# Side-chain replacements in a minibinder against a PTS IIA component

The target is the nitrogen regulatory IIA component of the PTS system from Propionispira.

Target sequence: MDISSILDKKNIILAMQSKEKSDAFFELAQCFKENNIITDVKGYVEDVLKREAEFSTGIGYGIAIPHAKSKYVKTTAIAVGKLAHNIVYDSIDNEPVRILFMIAVPENGNDAHLKILNKLARKFMDENFRKNILAAENEDFMFEALRIF

Starting binder sequence: DEEEFFKRLSKRAKIFLEELGGQVIFPKDGLILIRLRNENGPSIYIYFPPDDDDDEINEAIEEAYEALKRRQ

Modelled complex:
């Protein structure tokens, strides 16, 4: 399973207007709901917030990877959101978050999403990759930057 | 159990985790999470199922270490 198999351009938001963490999760979850990825927005966001409270997914340099296994998820998917304004997130480097990679995972799904998470983590080490995703000006450019994995 | 997990690691992987200030975390969903500090970029999160192959775990730690050293 690669990123292109779980990423849909419809789940890319380039100018999110959310001003805090829970709003950002809600905004991305609405994309999942509209594309039939999840069955219940509030329930899914609660599951993500619960996972986030165990251990923050703000990995630094403005990047967060919120994720949760949830009974409200029909299929594994990624939503990508660039915030119009940085938000406070409790990231490991105490810096605000600018971009979110939210991963939805079915409760009874296999662990294939772990390979994608691990590939993303390695890719985030690449400064050129980080510059490309931050500079992406439309969904096609964002999708292409992620598809090359 | 952190002590049981460390027994699965090679001597080389243990040294790399110590040098990177790596943290092992056991989230409630049953996964194993290793968080590696990165001075020049985002922290590296590596996830494993609890029954993953020890060789795969050790290789992933070594690859992350080498990647971090090459970026300095």

All structures and effects here are computed predictions, not measurements, and real binding may differ.

## I46V

The replacement I46V, which trims a methyl group from the binder's third strand, is predicted to weaken binding. Neither the start nor the mutant has a reliable placement on the target, so contacts cannot explain the difference. The start remains the working design.

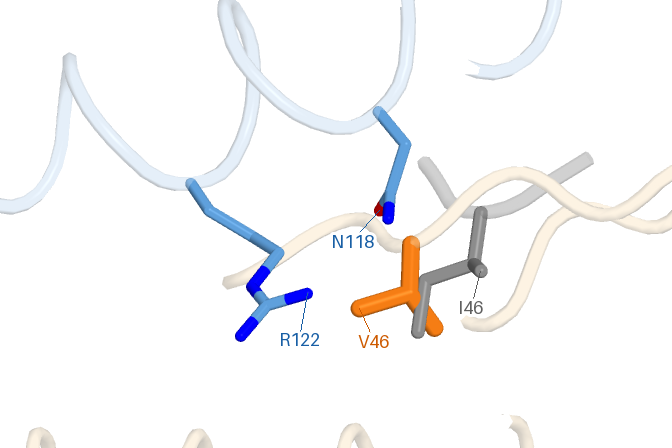
I46V with target N118 and R122, showing the old side chain in gray, the new one in orange and target residues in blue. Throughout, dashed lines are the polar contacts of just the one model drawn; the discussion ignores those that don't recur across predictions.

## L31E

L31E is predicted to strengthen binding greatly. The binder now takes a defined position, in which its loop residue E31 forms a salt bridge with target R51, hydrogen bonds to target H67 and rests against target L114. Leucine can make neither polar interaction, so the carboxylate plausibly supplies a missing anchor. L31E is carried forward.

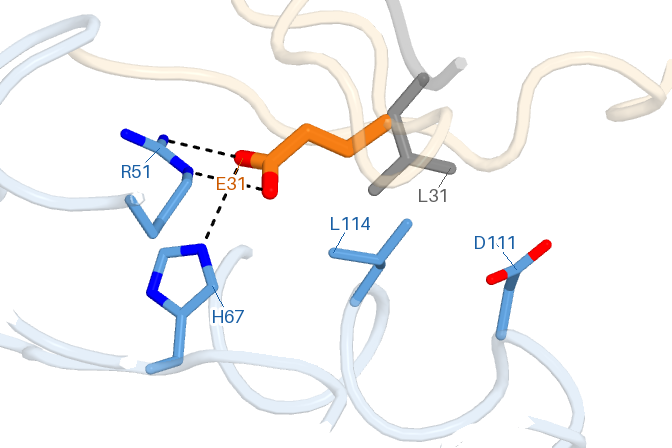
L31E with target R51, H67, D111 and L114.

## Y47F

Removing a hydroxyl with Y47F weakens predicted binding. The ring, on the third strand, still lies against target I65, L114, L117 and N118, but its backbone hydrogen bond to N118 disappears. Binder S43 and Y45 also lose their hydrogen bonds to target D93, while binder L68 gains contact with target M125. This suggests a subtle reseating of the strand. The working design keeps Y47.

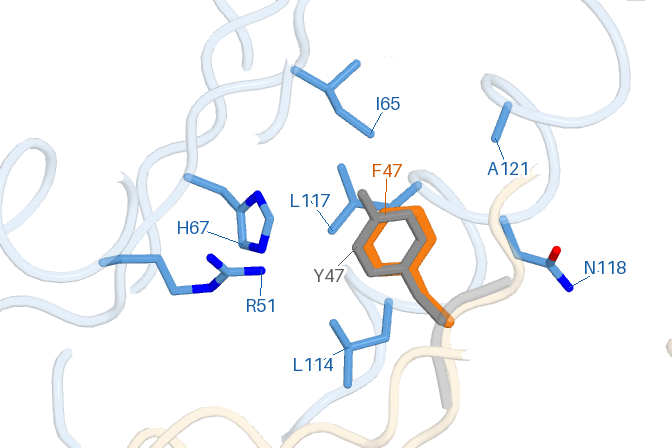
Y47F with target I65, L114, L117 and N118.

## P49S + R71N

Together, P49S + R71N are predicted to strengthen binding. In a binder loop, proline touches target D111 and L114, whereas serine keeps the D111 contact and adds a hydrogen bond to it. On the third helix, asparagine gives up arginine's packing and hydrogen bond with target M125. The new serine bond is a plausible source of the gain, but neither replacement is tested alone. Both enter the working design.

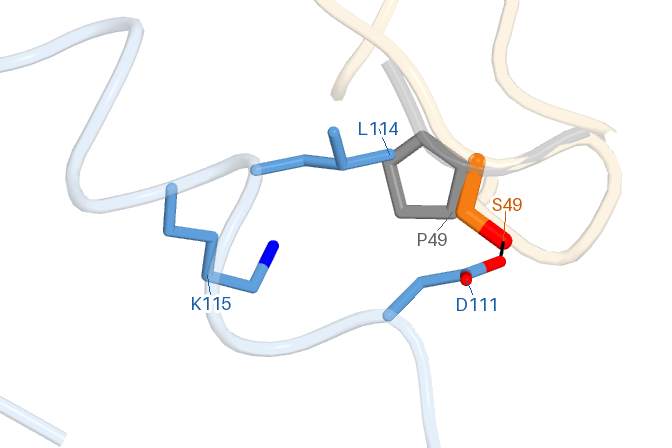
P49S with target D111, L114 and K115.

## E31Q + S43T

The mutant E31Q + S43T is expected to bind more weakly. Binder Q31 still hydrogen bonds to target R51 and H67, but a neutral amide cannot form the salt bridge. In the loop before the third strand, threonine loses serine's hydrogen bonds to target D93. Either loss could contribute, and the pair is dropped.

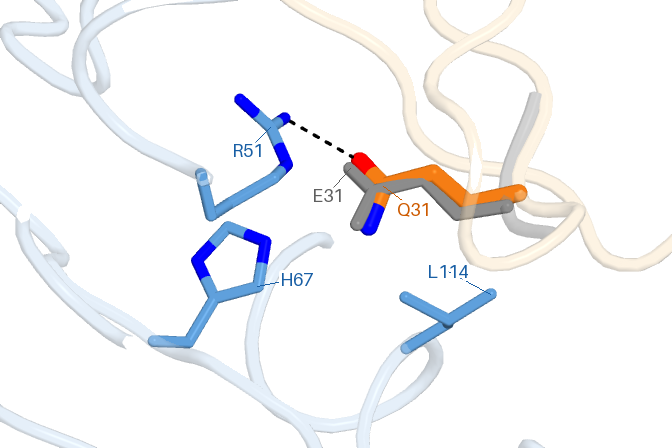
E31Q with target R51, H67 and L114.

## D29T + E31V + P42G + Y45E

Predicted binding weakens sharply with D29T + E31V + P42G + Y45E, and the binder can no longer be placed reliably. Valine removes the charge paired with target R51, and glycine removes the ring lying against target G60 and Y61. Glutamate puts an acid where binder Y45 met the hydrophobic F55 and I59 and the acidic D93 of the target. Binder D29 had touched target K69. The damage cannot be divided among the four, and none is kept.

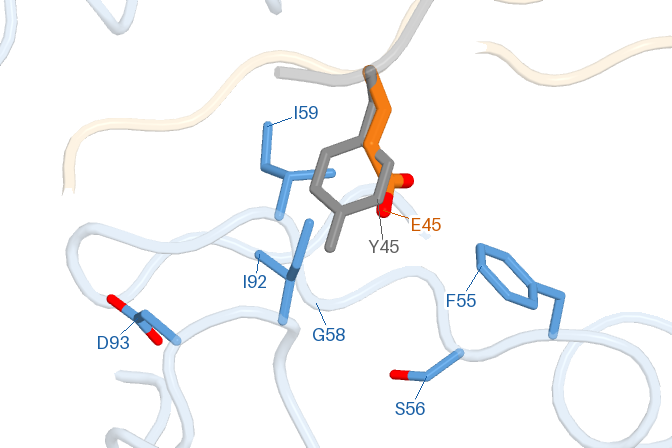
Y45E with target F55, I59, I92 and D93.

## P42L + E56D + E63D + N71Q

P42L + E56D + E63D + N71Q leave predicted binding about the same. The shorter acids on the third helix lose their salt bridges to target K115 and R122, and binder L42 touches target Y61 but no longer G60. Meanwhile, binder Q71 and I44 gain packing against target M125 and R122, respectively. Gains and losses may cancel, and the working design stands.

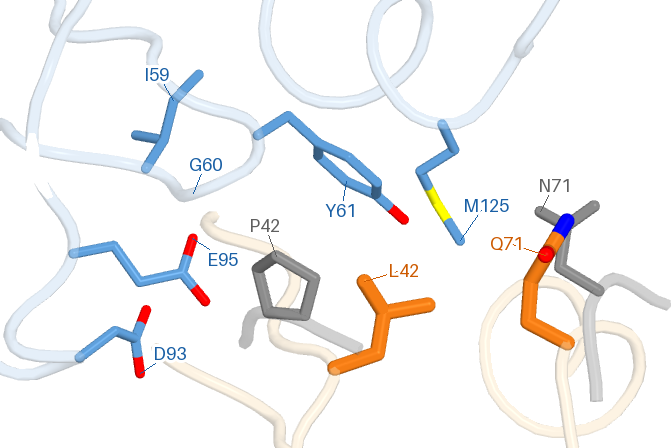
P42L + N71Q with target G60, Y61 and M125.

## S43I + F48A

S43I + F48A are predicted to weaken binding considerably. Isoleucine trades serine's hydrogen bonds to target D93 for hydrophobic contact with target I92, and binder R35 and Y45 let go of D93 too. Binder position 48, on the third strand, only grazes target L114 with either side chain. The visible disruption centres on D93, though the two replacements are not separated here. The pair is set aside.

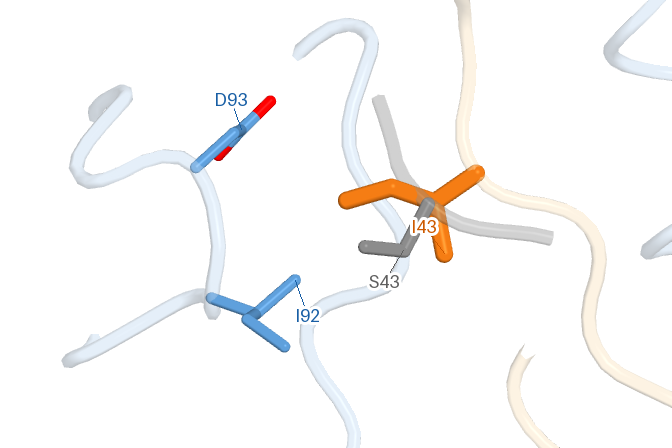
S43I with target I92 and D93.

## Y45P + I46V

Weaker binding is predicted for Y45P + I46V, both on the third strand. Proline keeps contact with target I59 and reaches A121, but loses tyrosine's contact with target F55 and its hydrogen bond to D93. Binder R35 also loses its salt bridge to D93. Binder position 46 stays marginal, skimming target N118. New packing by binder I44 and Y47 apparently does not compensate, and the working design is unchanged.

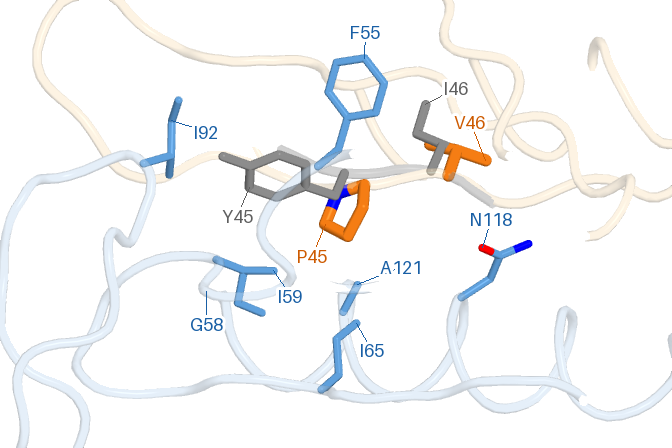
Y45P + I46V with target F55, I59, N118 and A121.

## K28R + L33A + E63G + L68F

The combination K28R + L33A + E63G + L68F is predicted to weaken binding greatly. Binder R28 gains a salt bridge to target E54 in place of a backbone hydrogen bond, and binder F68 settles against target M125. However, alanine on the second strand no longer reaches target F55, and glycine loses the salt bridge to target R122. Glycine may also loosen the third helix. The causes remain entangled, and all four are discarded.

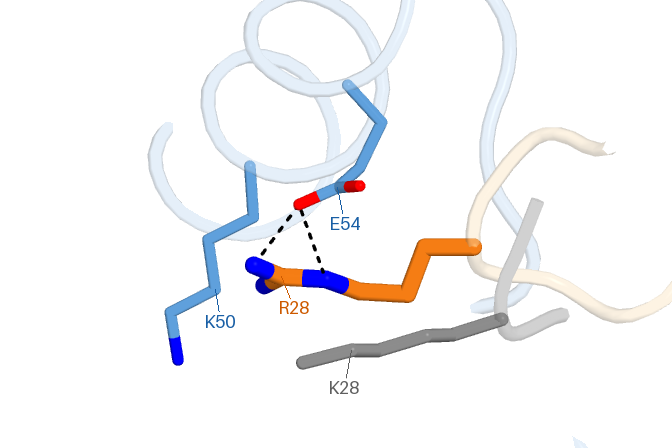
K28R with target K50 and E54.

## L33K + S49I

With L33K + S49I, modelled binding is much weaker. Lysine abandons leucine's hydrophobic contact with target F55 and bonds to the backbone of target S56. Isoleucine meets target L114 but has no hydroxyl to offer D111. The whole binder shifts, and its P27 and K28 lose contact with target R51 and E54. The original side chains may help hold it in register, and both stay.

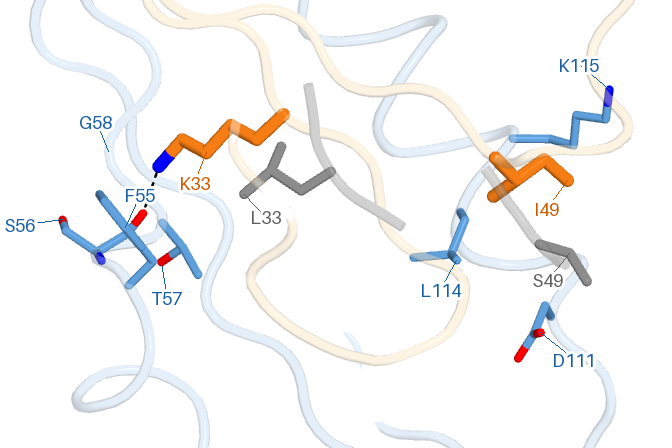
L33K + S49I with target F55, S56, D111 and L114.

## Y45P

On its own, Y45P is predicted to weaken binding severely. Contacts with target F55 and D93 are again lost, and binder E31 no longer packs against target H67. Proline lacks both an aromatic ring and a backbone NH, which probably makes it a poor fit for this strand. The contacts do not explain why the penalty is milder alongside I46V. Y45 stays.

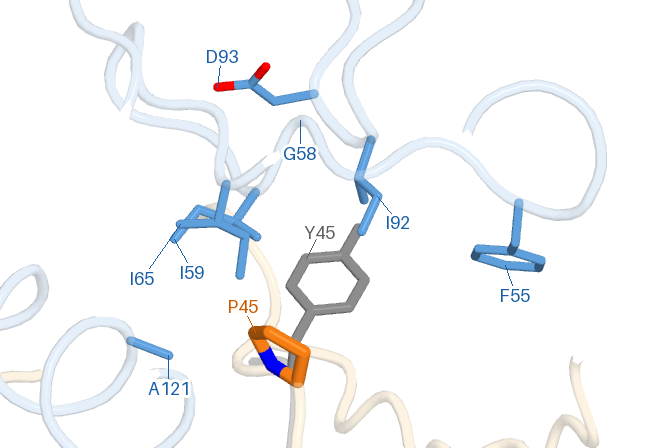
Y45P with target F55, I59, D93 and A121.

## P42K + S43I + Y45P + A60V

P42K + S43I + Y45P + A60V weaken predicted binding. Binder I43 and P45 exchange hydrogen bonds to target D93 for nonpolar contacts, and the salt bridges of binder R35 and E63 disappear. Binder K42 retains target Y61, while V60 on the third helix hardly reaches the target. A new backbone hydrogen bond from P45 to target R122 may soften the loss relative to Y45P alone. The mutant is not kept.

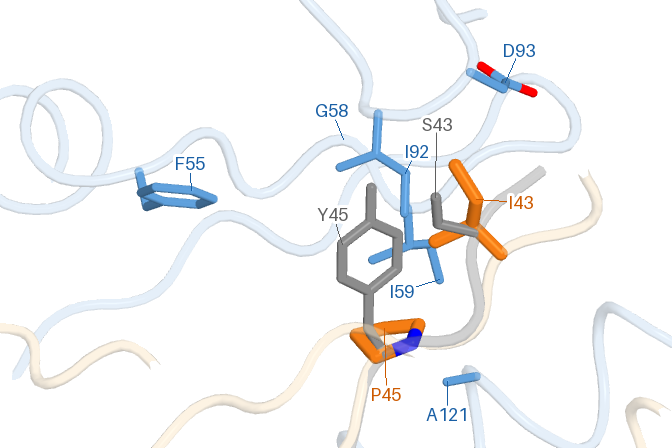
Y45P + S43I with target F55, I59, I92 and D93.

## R35L + A67T

Little change in binding is predicted for R35L + A67T. On the second strand, leucine preserves arginine's packing against target F55 and I92 without the salt bridge to D93, and binder S43 loses its D93 bonds too. Threonine on the third helix makes less contact with target M125. Binder R37 and Y45 gain contact with target I92, which suggests that packing can offset lost polar bonds here. The working design stays as it is.

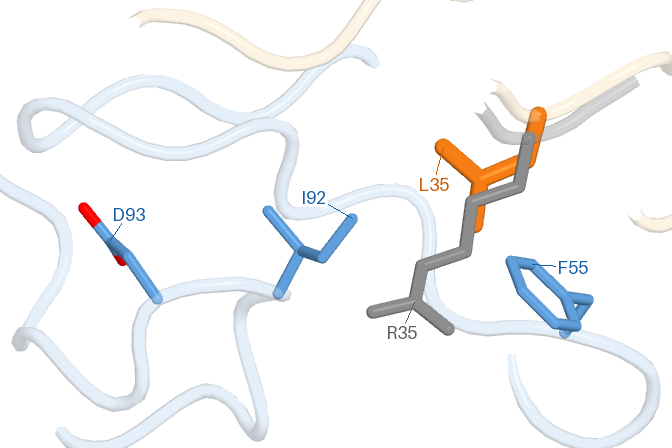
R35L with target F55, I92 and D93.

## I44V + F48H + E56R + N71Y

The mutant I44V + F48H + E56R + N71Y is expected to bind about as well as the working design. Binder V44 and H48 make much the same contacts as their predecessors. Binder R56 brings a positive charge close to target K115, and the salt bridges to that lysine from binder positions 52 and 56 vanish. In possible compensation, binder Y71 lies against target M125 and D126, and binder Y45 gains a backbone hydrogen bond to target R122. Nothing is carried forward.

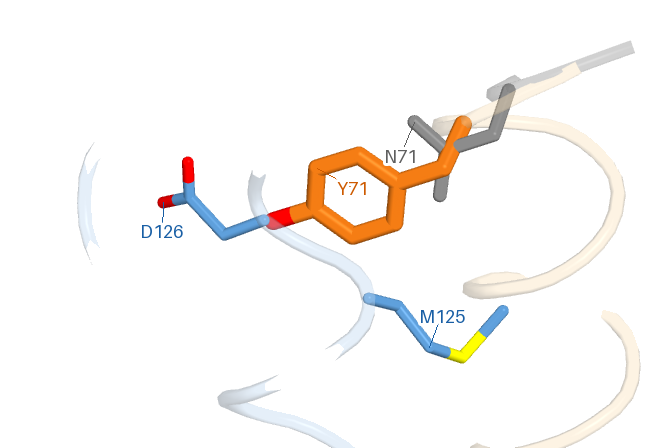
N71Y with target M125 and D126.

## Y45N + I46V + F48Y + A67D

Y45N + I46V + F48Y + A67D are predicted to weaken binding drastically, leaving no dependable arrangement of the complex. Asparagine removes the ring that covered target F55 and I59, and aspartate puts a charge where alanine met target M125. Both seem poorly matched to hydrophobic partners. Binder positions 46 and 48 had little target contact, but could matter through the fold. All four replacements are dropped.

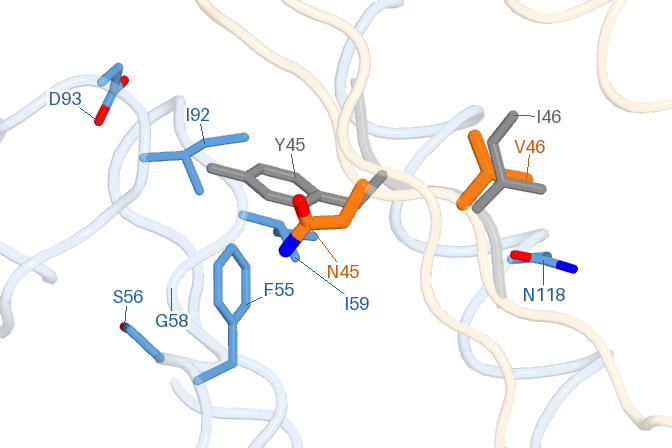
Y45N + I46V with target F55, I59, D93 and N118.

## D29N + Y45W

A large loss of predicted binding follows D29N + Y45W. Tryptophan covers target F55, I59 and I92 but lacks tyrosine's hydrogen bond to D93, and binder R35 loses contact with F55. In the loop, binder N29 leaves target K69, while its neighbours P27 and E31 lose packing against target R51 and H67. Either the bulkier ring or the altered loop could be responsible, and neither is kept.

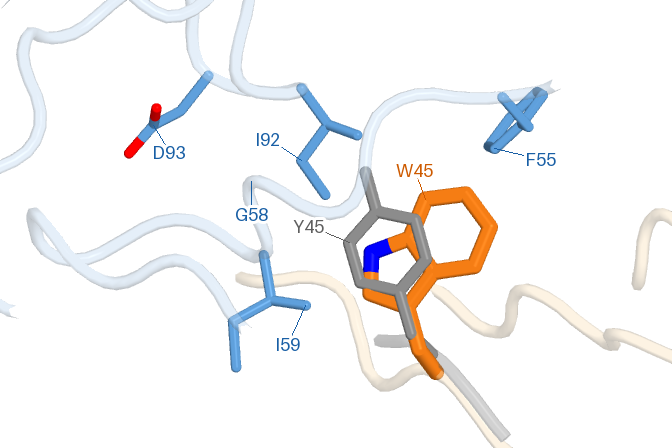
Y45W with target F55, I59, I92 and D93.

## Q23N + E31Y

Q23N + E31Y are predicted to weaken binding. Binder Y31 hydrogen bonds to target R51 and H67 and still touches L114, but forms no salt bridge. On the first strand, asparagine loses only a faint contact with target F55. As with E31Q, the result suggests that the charge matters, although both mutants carry a second replacement. The working design is retained.

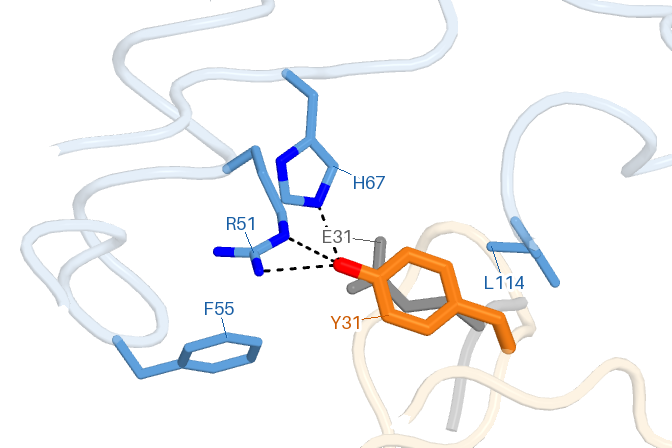
E31Y with target R51, F55, H67 and L114.

## A13S + K28Q + Y47F + F48A

A13S + K28Q + Y47F + F48A are predicted to strengthen binding. Binder Q28 lies against target R51, whereas lysine contacted E54. Binder F47 keeps the hydrophobic contacts of tyrosine and, this time, the backbone hydrogen bond to target N118. Binder A48 remains peripheral, and S13 on the second helix has no lasting target contact.

Elsewhere, binder Y45 gains a backbone hydrogen bond to target R122, while binder R35 and E63 lose their salt bridges. A better seated third strand could explain the gain, but no single replacement can be credited. Y47F and F48A each appeared in a less favorable mutant, so context seems to matter. All four are carried forward.

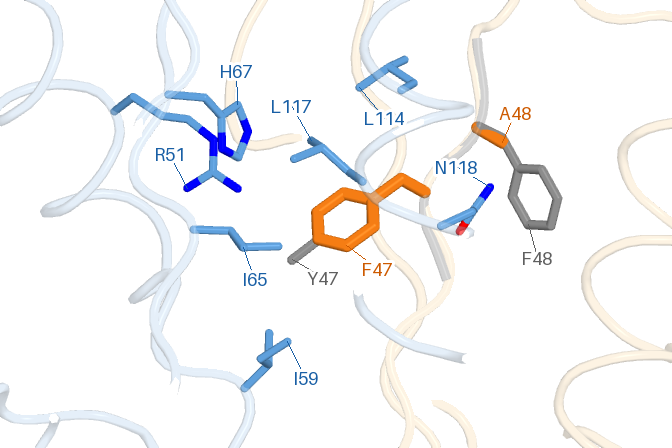
Y47F + F48A with target I65, L114, L117 and N118.

## The final design

The best design carries A13S + K28Q + L31E + Y47F + F48A + S49 from the P49S replacement + R71N. It is predicted to bind far more strongly than the start, with a confidently modelled interface.

Final binder sequence: DEEEFFKRLSKRSKIFLEELGGQVIFPQDGEILIRLRNENGPSIYIFASPDDDDDEINEAIEEAYEALKRNQ

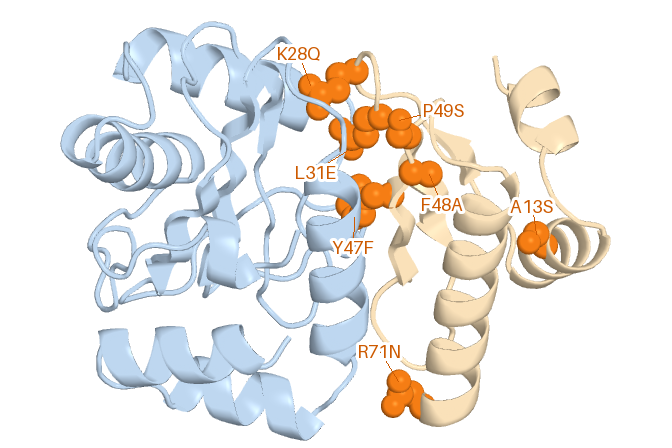
The final complex, with the target in pale blue, the binder in pale orange and side chains that differ from the start as orange spheres.

## What this target wants from a binder

The predictions most clearly favor glutamate at binder position 31, pairing with target R51 and H67. They also favor aromatic residues on the third strand: tyrosine at 45 against target F55 and I59, and tyrosine or, in a suitable context, phenylalanine at 47 against target I65, L114 and L117. Backbone hydrogen bonds from these two positions to target R122 and N118 accompany the best result.

Around this core, the evidence comes from combined replacements. It favors a hydrophobic leucine at binder 33 beside target F55, a small hydrogen bond donor at binder 49 beside target D111, and a small uncharged residue at binder 67 beside target M125. Salt bridges to target D93, K115 and R122 appear dispensable when other contacts form.

The predictions argue against removing the charge at binder 31, shrinking or charging position 33, or putting proline at 45. Mutants with asparagine, glutamate or tryptophan at 45, or isoleucine at 43, also fare poorly, although none of these is tested alone.